Scientist: The target is Cmr5, a CRISPR type III-B/RAMP module-associated protein from an Acidobacteriota bacterium: MTSLTLAHRRDIDRSKESLVKAAETLLTEAQVTEIPAKEFGHSQLRNLIAVALETESPAVVLNFIRYQMGRAGRNKGWANVAVGSDKKLGDRFIEEIEKGEVARSLAALPSLSGDAMLRQLAQIELIRHFLGFASRYMKYLDLKRPPRDRGTEEGDRS

The starting nanobody, numbered sequentially like the target, is: QVQLQESGGGLVQAGGSLRLSCTASGRTSRLSVMGWFRQAPGKDREFVAAISRSGGSTDNAGSVKGRFTISRDNAKNTVYLQMNSLKPEDTAVYYCAAARMYRGRAEDDFDYWGQGTQVTVSS

Backbone model:
């Protein structure tokens, strides 16, 4: 039965400051407050976190993000491009997981050397923390959204 | 429905300046970006500039960077294009454009269009 030890969890805990900074930077640079709230907000991050909590596989989390980026209709905010950028919101999350701060935090865990299954478990744990920090910051950023996004002047297509 | 109305076009000498305006009406609360394209005779419509809903971020085509400034007044639902140091090559019909989601700089990335305003820069 493969599981993370207290030593692994202690090493993961040391990564949390950099993961917080990366999550907040991601959302700020993606200009998420410019995206209409019904297209992207705290609820979309909560859905992603639910996926991450129900799997030990990072690939399942990445698959869900890619699915969200490719779907038509509502919740298209995962495909939004920040003004002045060429990068989609979903790709920013994928990059943080595959090449960015999550990947760097994983590589810095010396207690996992040579154990592929422990690395996968550590990776999903780091992803869960990163997404949790992003979700909390998104809730804070909701205060900065235009009042119209909170439903007072929204036209809709129910 | 979103309607866009441009104004401010006209004739100006090379080296001069002109300010275009675009006022949005209708269901504007869903727009995430507004911007400007231009089309010279015999050429494809090309991206000029875009501005985010809050006005906090802008994007400019390389050919106009440093000369054109996009801005907005959210109280008036109006976007401006300040065009300085104008050149004969800037002669075109200028179109206001808007989108519910910003996907990029291509014509097909924008959902709503104005009728256009002529800008002519004489040598």

Colleague: All structures and binding changes here are computed predictions, not measurements.

Scientist: The first trial mutates the binder with Arg30→Leu/Ser57→Leu. Arg30 lies near the target's like-charged Lys38; Ser57 hydrogen-bonds to its Gln31 and rests against Val83. These mutations would impair predicted recognition. True?

Colleague: True, severely, and no reliable pose emerges. Leucine cannot replace serine's hydrogen bond, which may outweigh any relief from repulsion.

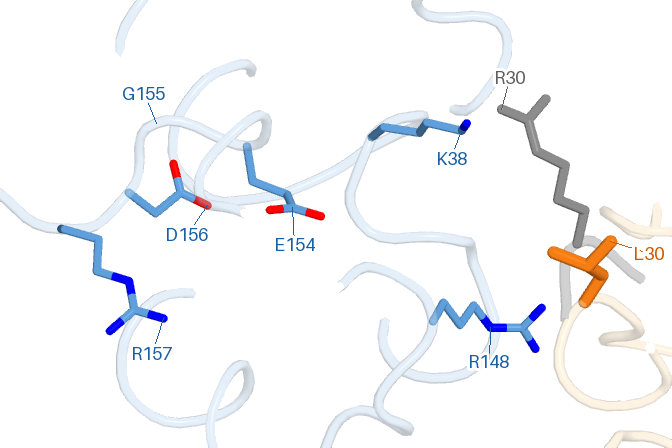
Binder Arg30→Leu near target Lys38 and Arg148, with the old side chain gray, the new one orange and target residues blue. Dashes in these pictures mark polar contacts in a single prediction; some don't hold up in repeat predictions, and the text doesn't count them.

Scientist: Binder Ala50 grazes target Val83, while Tyr102, in CDR3, makes a backbone-to-backbone hydrogen bond with Val81 and lies against Ala82 and Val83. Would Ala50→Trp/Tyr102→Gly tighten or loosen the grip?

Colleague: Loosen it greatly, in the prediction, leaving the pose uncertain. Glycine removes the ring and adds flexibility, while tryptophan may crowd its surroundings.

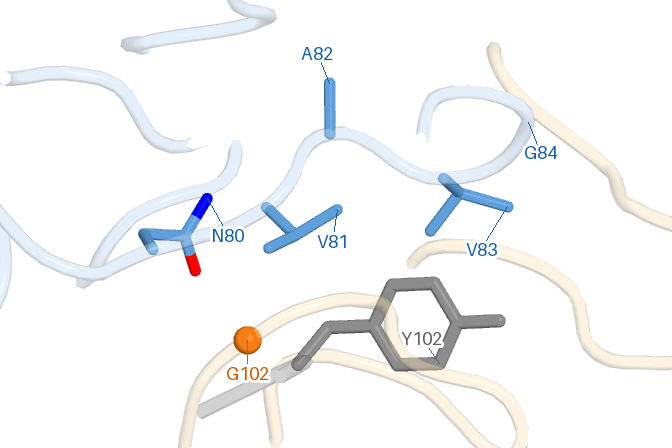
Tyr102→Gly, laid onto the earlier pose, beside target Val81, Ala82 and Val83.

Scientist: Ser54 hydrogen-bonds to target Glu34 through both backbone and side chain. Can Ser54→Lys/Tyr102→Leu, also replacing that ring beside Val83, out-bind the running best?

Colleague: No, it is predicted to fall far short, without a dependable pose. Leucine may be a poor substitute for a flat ring, though lysine could contribute.

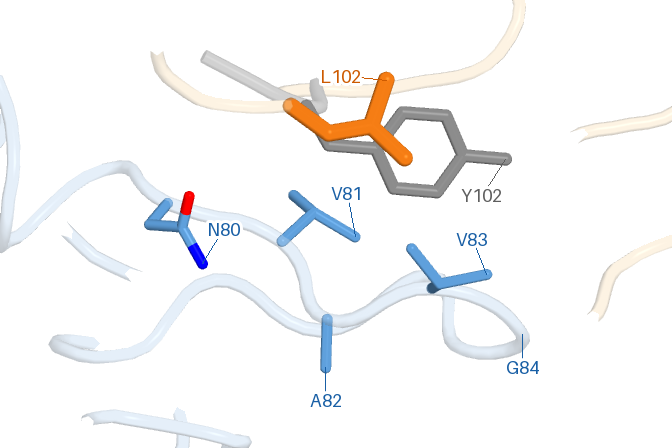
Tyr102→Leu beside target Val81, Ala82 and Val83.

Scientist: Thr58 only brushes target Val83 and Gly84, next to Tyr102's patch. Say what Thr58→Ile/Tyr102→Arg does to the interaction.

Colleague: It sharply loosens the modelled interaction, and the pose is again unresolved. A charged side chain probably suits this nonpolar patch badly. All three trials removing the ring also change something else, so the evidence is only suggestive.

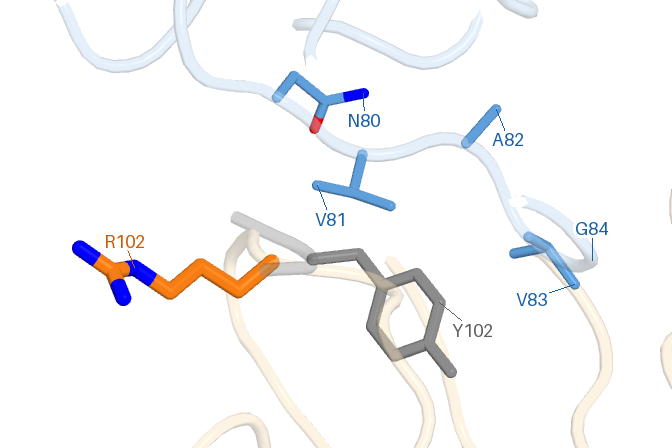
Tyr102→Arg alongside the target stretch from Asn80 to Gly84.

Scientist: Ser52 sits against target Glu34 and Val83, and Arg103 hardly reaches Val81. Would Ser52→Asn/Arg103→Leu bind less well than the running best?

Colleague: No, it is predicted to bind better, and becomes the running best. Asn52 keeps serine's contacts and adds a hydrogen bond to target Gln31, while Leu103 settles against Ala79. The amide's longer reach and leucine's nonpolar contact could both help.

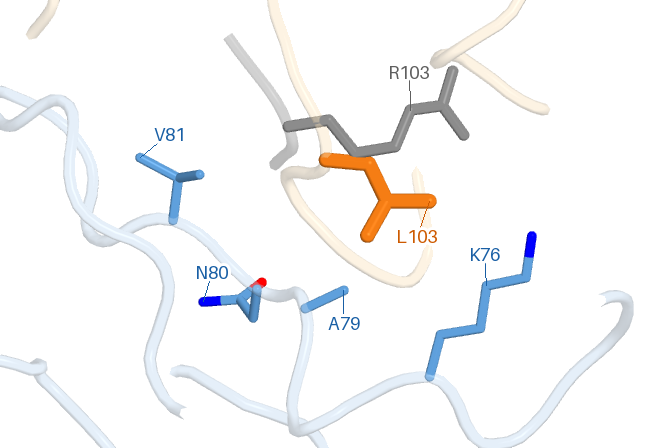
Arg103→Leu near target Ala79, Asn80 and Val81.

Scientist: Asp59 now just skims target Val83 and Gly84, and Arg100 lies against the like-charged Arg74. Does Asp59→Phe/Arg100→Ser represent an improvement?

Colleague: No, a predicted regression. Phe59 meets Gly84, Ser100 grazes Pro36, and binder Arg105 gains a salt bridge to target Asp86. Perhaps Arg100's long side chain offers useful contact despite its charge.

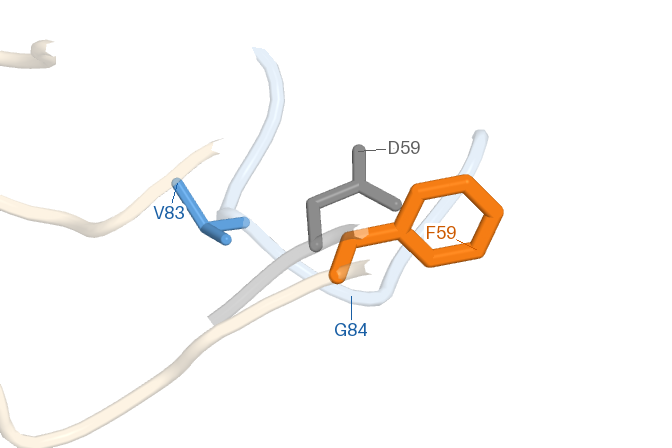
Asp59→Phe beside target Val83 and Gly84.

Scientist: Next is Ser54→Phe/Tyr102→Phe. Ser54 bonds to target Glu34; Tyr102 contacts Val81 and Val83, its backbone bonding to Asn80 and Val81. This pair would impair recognition. True?

Colleague: Not true; predicted recognition improves, and both carry forward. Phe102 keeps those contacts and adds Ala82, suggesting the hydroxyl is dispensable. Phe54 retains the backbone bond and lies against Glu34, Pro146 and Arg148. The pose also shifts, bringing binder Leu31 and Ser32 into hydrogen bonds with target Arg148, so credit is hard to assign.

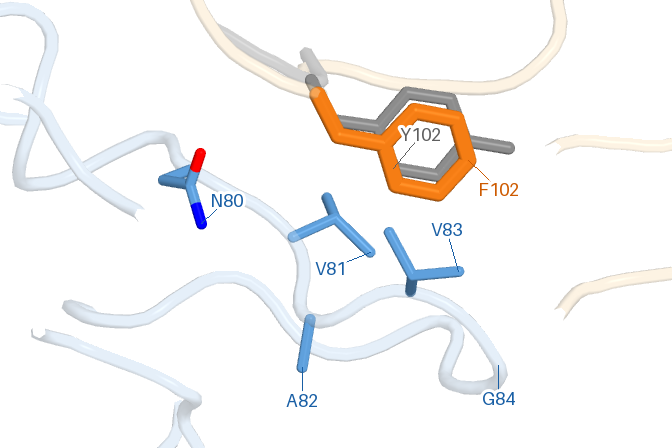
Tyr102→Phe beside target Asn80, Val81, Ala82 and Val83.

Scientist: Ser32, in CDR1, now bonds to target Arg148 and Glu34's backbone. Phe54 touches Glu34, Pro146 and Arg148; Met101 touches Ile35, Pro36, Glu39, Lys76 and Gly77. Would Ser32→Tyr/Phe54→Ser/Met101→Leu tighten or loosen the grip?

Colleague: Tighten it, as modelled, making this the running best. Tyr32 lies against target Glu34, Ile35, Asn80 and Val83, and hydrogen-bonds to Gln31 and Val83's backbone. Ser54 regains its side-chain bond to Glu34, and Leu101 trades Pro36 for Asn80. Tyrosine plausibly helps by bridging two target segments, although its effect isn't isolated.

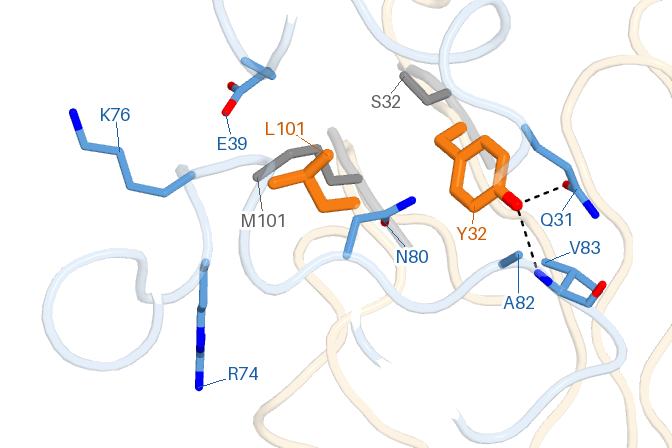
Met101→Leu and Ser32→Tyr among target Gln31, Glu39, Lys76, Asn80 and Val83.

Scientist: Val33 scarcely meets target Val83, while Arg53 lies against Glu34 and bonds to it through the backbone. Can Val33→Ala/Arg53→Tyr out-bind the running best?

Colleague: No, its predicted binding falls short. Tyr53 keeps the Glu34 contacts and adds Pro146 and Arg148, but binder Tyr32 and Leu101 both lose target Ile35. Shrinking Val33 may unsettle its neighbour, or the acidic Glu34 may prefer arginine nearby.

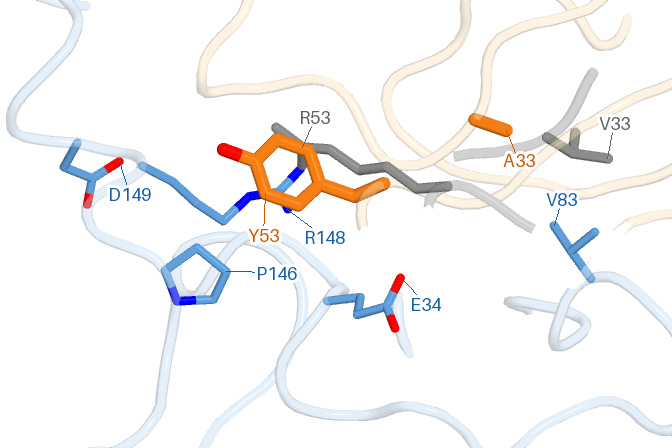
Arg53→Tyr and Val33→Ala with target Glu34, Val83, Pro146 and Arg148.

Scientist: Tyr32 spans target Gln31 to Val83, Asp59 skims Val83 and Gly84, and Asp108 has no lasting contact. Say what Tyr32→Gln/Asp59→Leu/Asp108→Ser does to the interaction.

Colleague: It loosens the predicted interaction. Leu59 meets Gly84 and Ser108 stays clear, while Gln32 rests on Glu34 and Pro36 without tyrosine's hydrogen bonds. Binder Asn52 also loses a bond to Glu34. Glutamine probably cannot fill the ring's space.

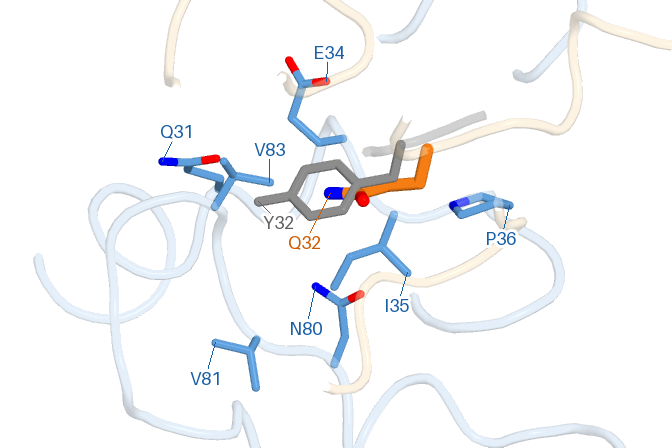
Tyr32→Gln among target Gln31, Glu34, Pro36 and Val83.

Scientist: Would Arg30→Ser/Tyr32→Asn, replacing the charge near target Lys38 and that bridging ring, bind less well than the running best?

Colleague: Yes, less well by prediction. Ser30 grazes Pro36. Asn32 touches Glu34 and bonds to Asn80, but loses Gln31, Ile35 and Val83. Again an amide seems too small to do tyrosine's job.

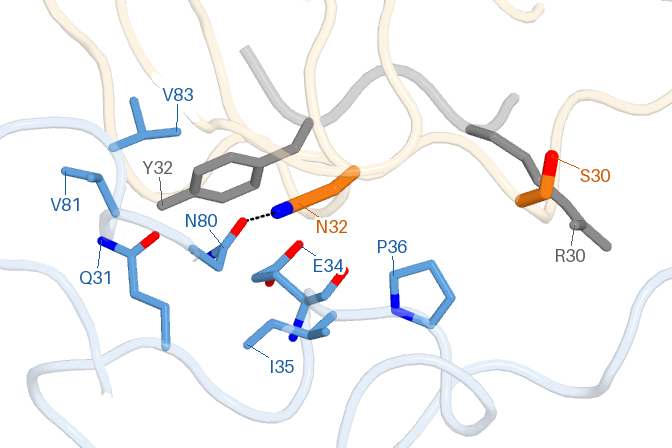
Tyr32→Asn and Arg30→Ser with target Glu34, Pro36, Asn80 and Val83.

Scientist: Ser54 has its bonds to target Glu34, and Asp59 remains marginal beside Val83 and Gly84. Does Ser54→Arg/Asp59→Ser represent an improvement?

Colleague: No; predicted binding is neither better nor worse, so the running best stands. Arg54 keeps the backbone bond and adds one to target Thr33, while Ser59 bonds to Gly84's backbone. These may simply offset serine's lost bond to Glu34. Positive charge at 54 appears tolerable.

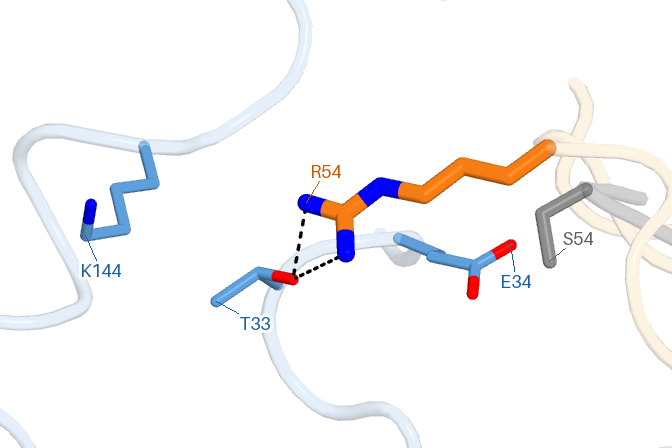
Ser54→Arg near target Thr33, Glu34 and Lys144.

Scientist: Arg105 brushes target Ser85, and Asp109 makes no persistent contact. Arg105→Lys/Asp109→Trp would impair recognition. True?

Colleague: Not true; modelled recognition stays steady, and neither mutation is kept. Lys105 has no stable contact, while Trp109 leans on target Arg74. Tryptophan often pairs well with arginine, but these positions may be too peripheral to matter much.

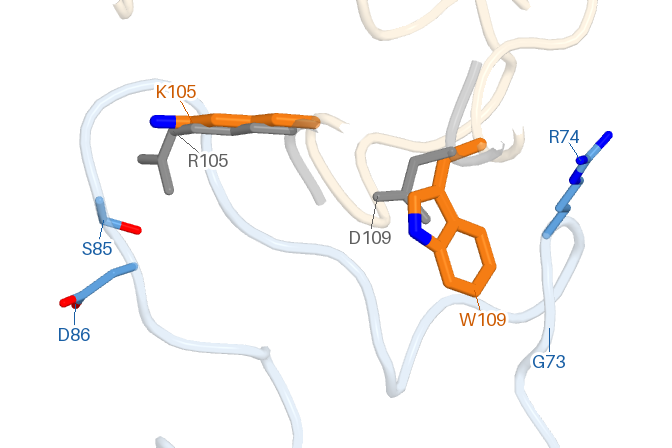
Asp109→Trp and Arg105→Lys with target Arg74, Ser85 and Asp86.

Scientist: Neither Asp108 nor Phe110 consistently touches the target. Would Asp108→Ile/Phe110→Tyr tighten or loosen the grip?

Colleague: The prediction is a far looser grip, with a shifted pose. Neither new residue makes lasting contact, so direct contacts don't explain it. The originals may support CDR3's shape.

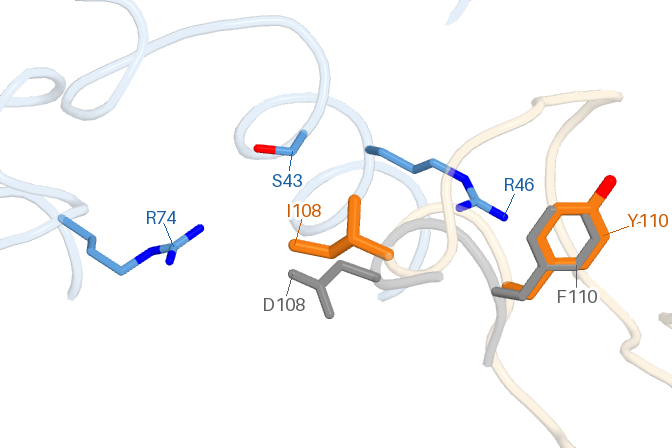
Asp108→Ile and Phe110→Tyr, with the old binder laid onto the new pose, near target Ser43, Arg46 and Arg74.

Scientist: Phe102 contacts target Val81 and Val83, with backbone bonds to Asn80 and Val81. Leu103 covers Ala79, and Asp109 stays clear. Can Phe102→Trp/Leu103→Glu/Asp109→Gln out-bind the running best?

Colleague: No, it is expected to fall far short. Trp102 keeps the Val81 bond but loses the Asn80 one, Glu103 leaves Ala79, and Gln109 remains out of contact. Binder Tyr32 and Asn52 lose hydrogen bonds too. The larger ring may displace its neighbours, and glutamate is a poor partner for alanine.

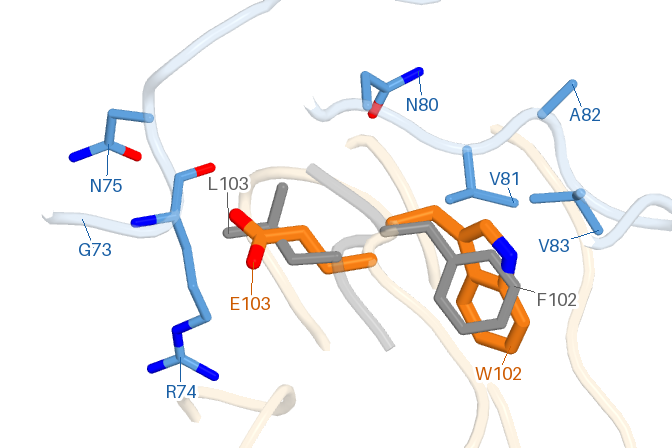
Phe102→Trp and Leu103→Glu near target Asn80, Val81, Ala82 and Val83.

Scientist: Asn52 bonds to target Gln31 and Glu34. Leu101 nestles among Ile35, Glu39, Lys76, Gly77 and Asn80, and Phe102 lies on Val81 and Val83. Say what Asn52→Ser/Leu101→Phe/Phe102→Tyr does to the interaction.

Colleague: It greatly loosens the computed interaction. Ser52 loses both bonds, Phe101 loses Ile35 and Asn80, and Tyr102 keeps its backbone bonds but no longer lies against Val81. Binder Tyr32's hydrogen bonds also disappear. These neighbours probably depend on one another's fit.

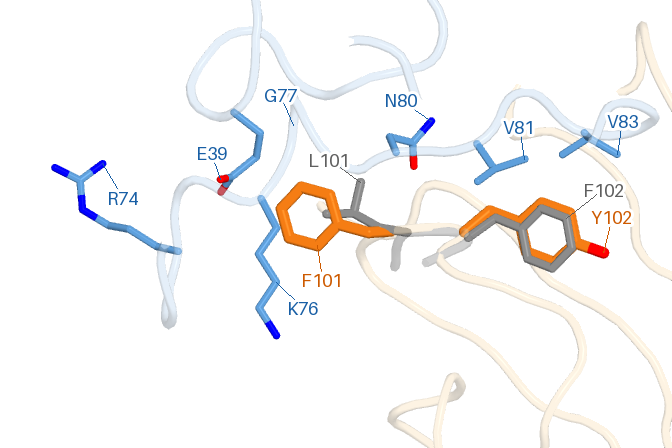
Leu101→Phe and Phe102→Tyr among target Glu39, Lys76, Asn80 and Val83.

Scientist: Which design is best overall?

Colleague: The one combining Ser32→Tyr/Ser52→Asn/Met101→Leu/Tyr102→Phe/Arg103→Leu, with serine restored at 54. It has a confidently modelled interface and is predicted to bind far better than the start: QVQLQESGGGLVQAGGSLRLSCTASGRTSRLYVMGWFRQAPGKDREFVAAINRSGGSTDNAGSVKGRFTISRDNAKNTVYLQMNSLKPEDTAVYYCAAARLFLGRAEDDFDYWGQGTQVTVSS

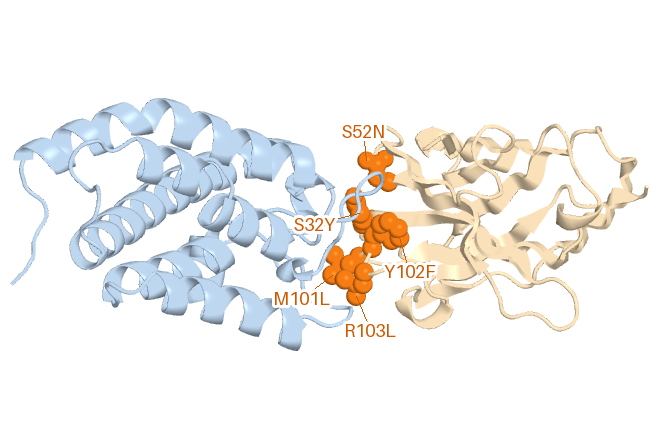
The final complex, with target pale blue, binder pale orange and side chains differing from the start as orange spheres.

Scientist: What does this target want from a binder?

Colleague: The predictions favor engaging two target stretches together, Gln31 to Glu39 and Lys76 to Val83. On the binder, tyrosine at 32 bridges them with a broad ring and a hydrogen-bonding tip. Asn52, Ser54 and Ser57 supply compact polar partners for target Gln31 and Glu34, with position 54 fairly tolerant. In CDR3, Arg100 forms a salt bridge to target Glu39, followed by nonpolar side chains: leucine at 101, phenylalanine at 102 with its backbone bonded to Asn80 and Val81, and leucine at 103 over Ala79.

Since every trial combines mutations, the cautions are inferences. The predictions disfavor shrinking Tyr32, removing or enlarging the ring at 102, adding bulk at 101, putting charge at 103, and disturbing Asp108 and Phe110 together. Extra contacts at the rim bring no dependable gain.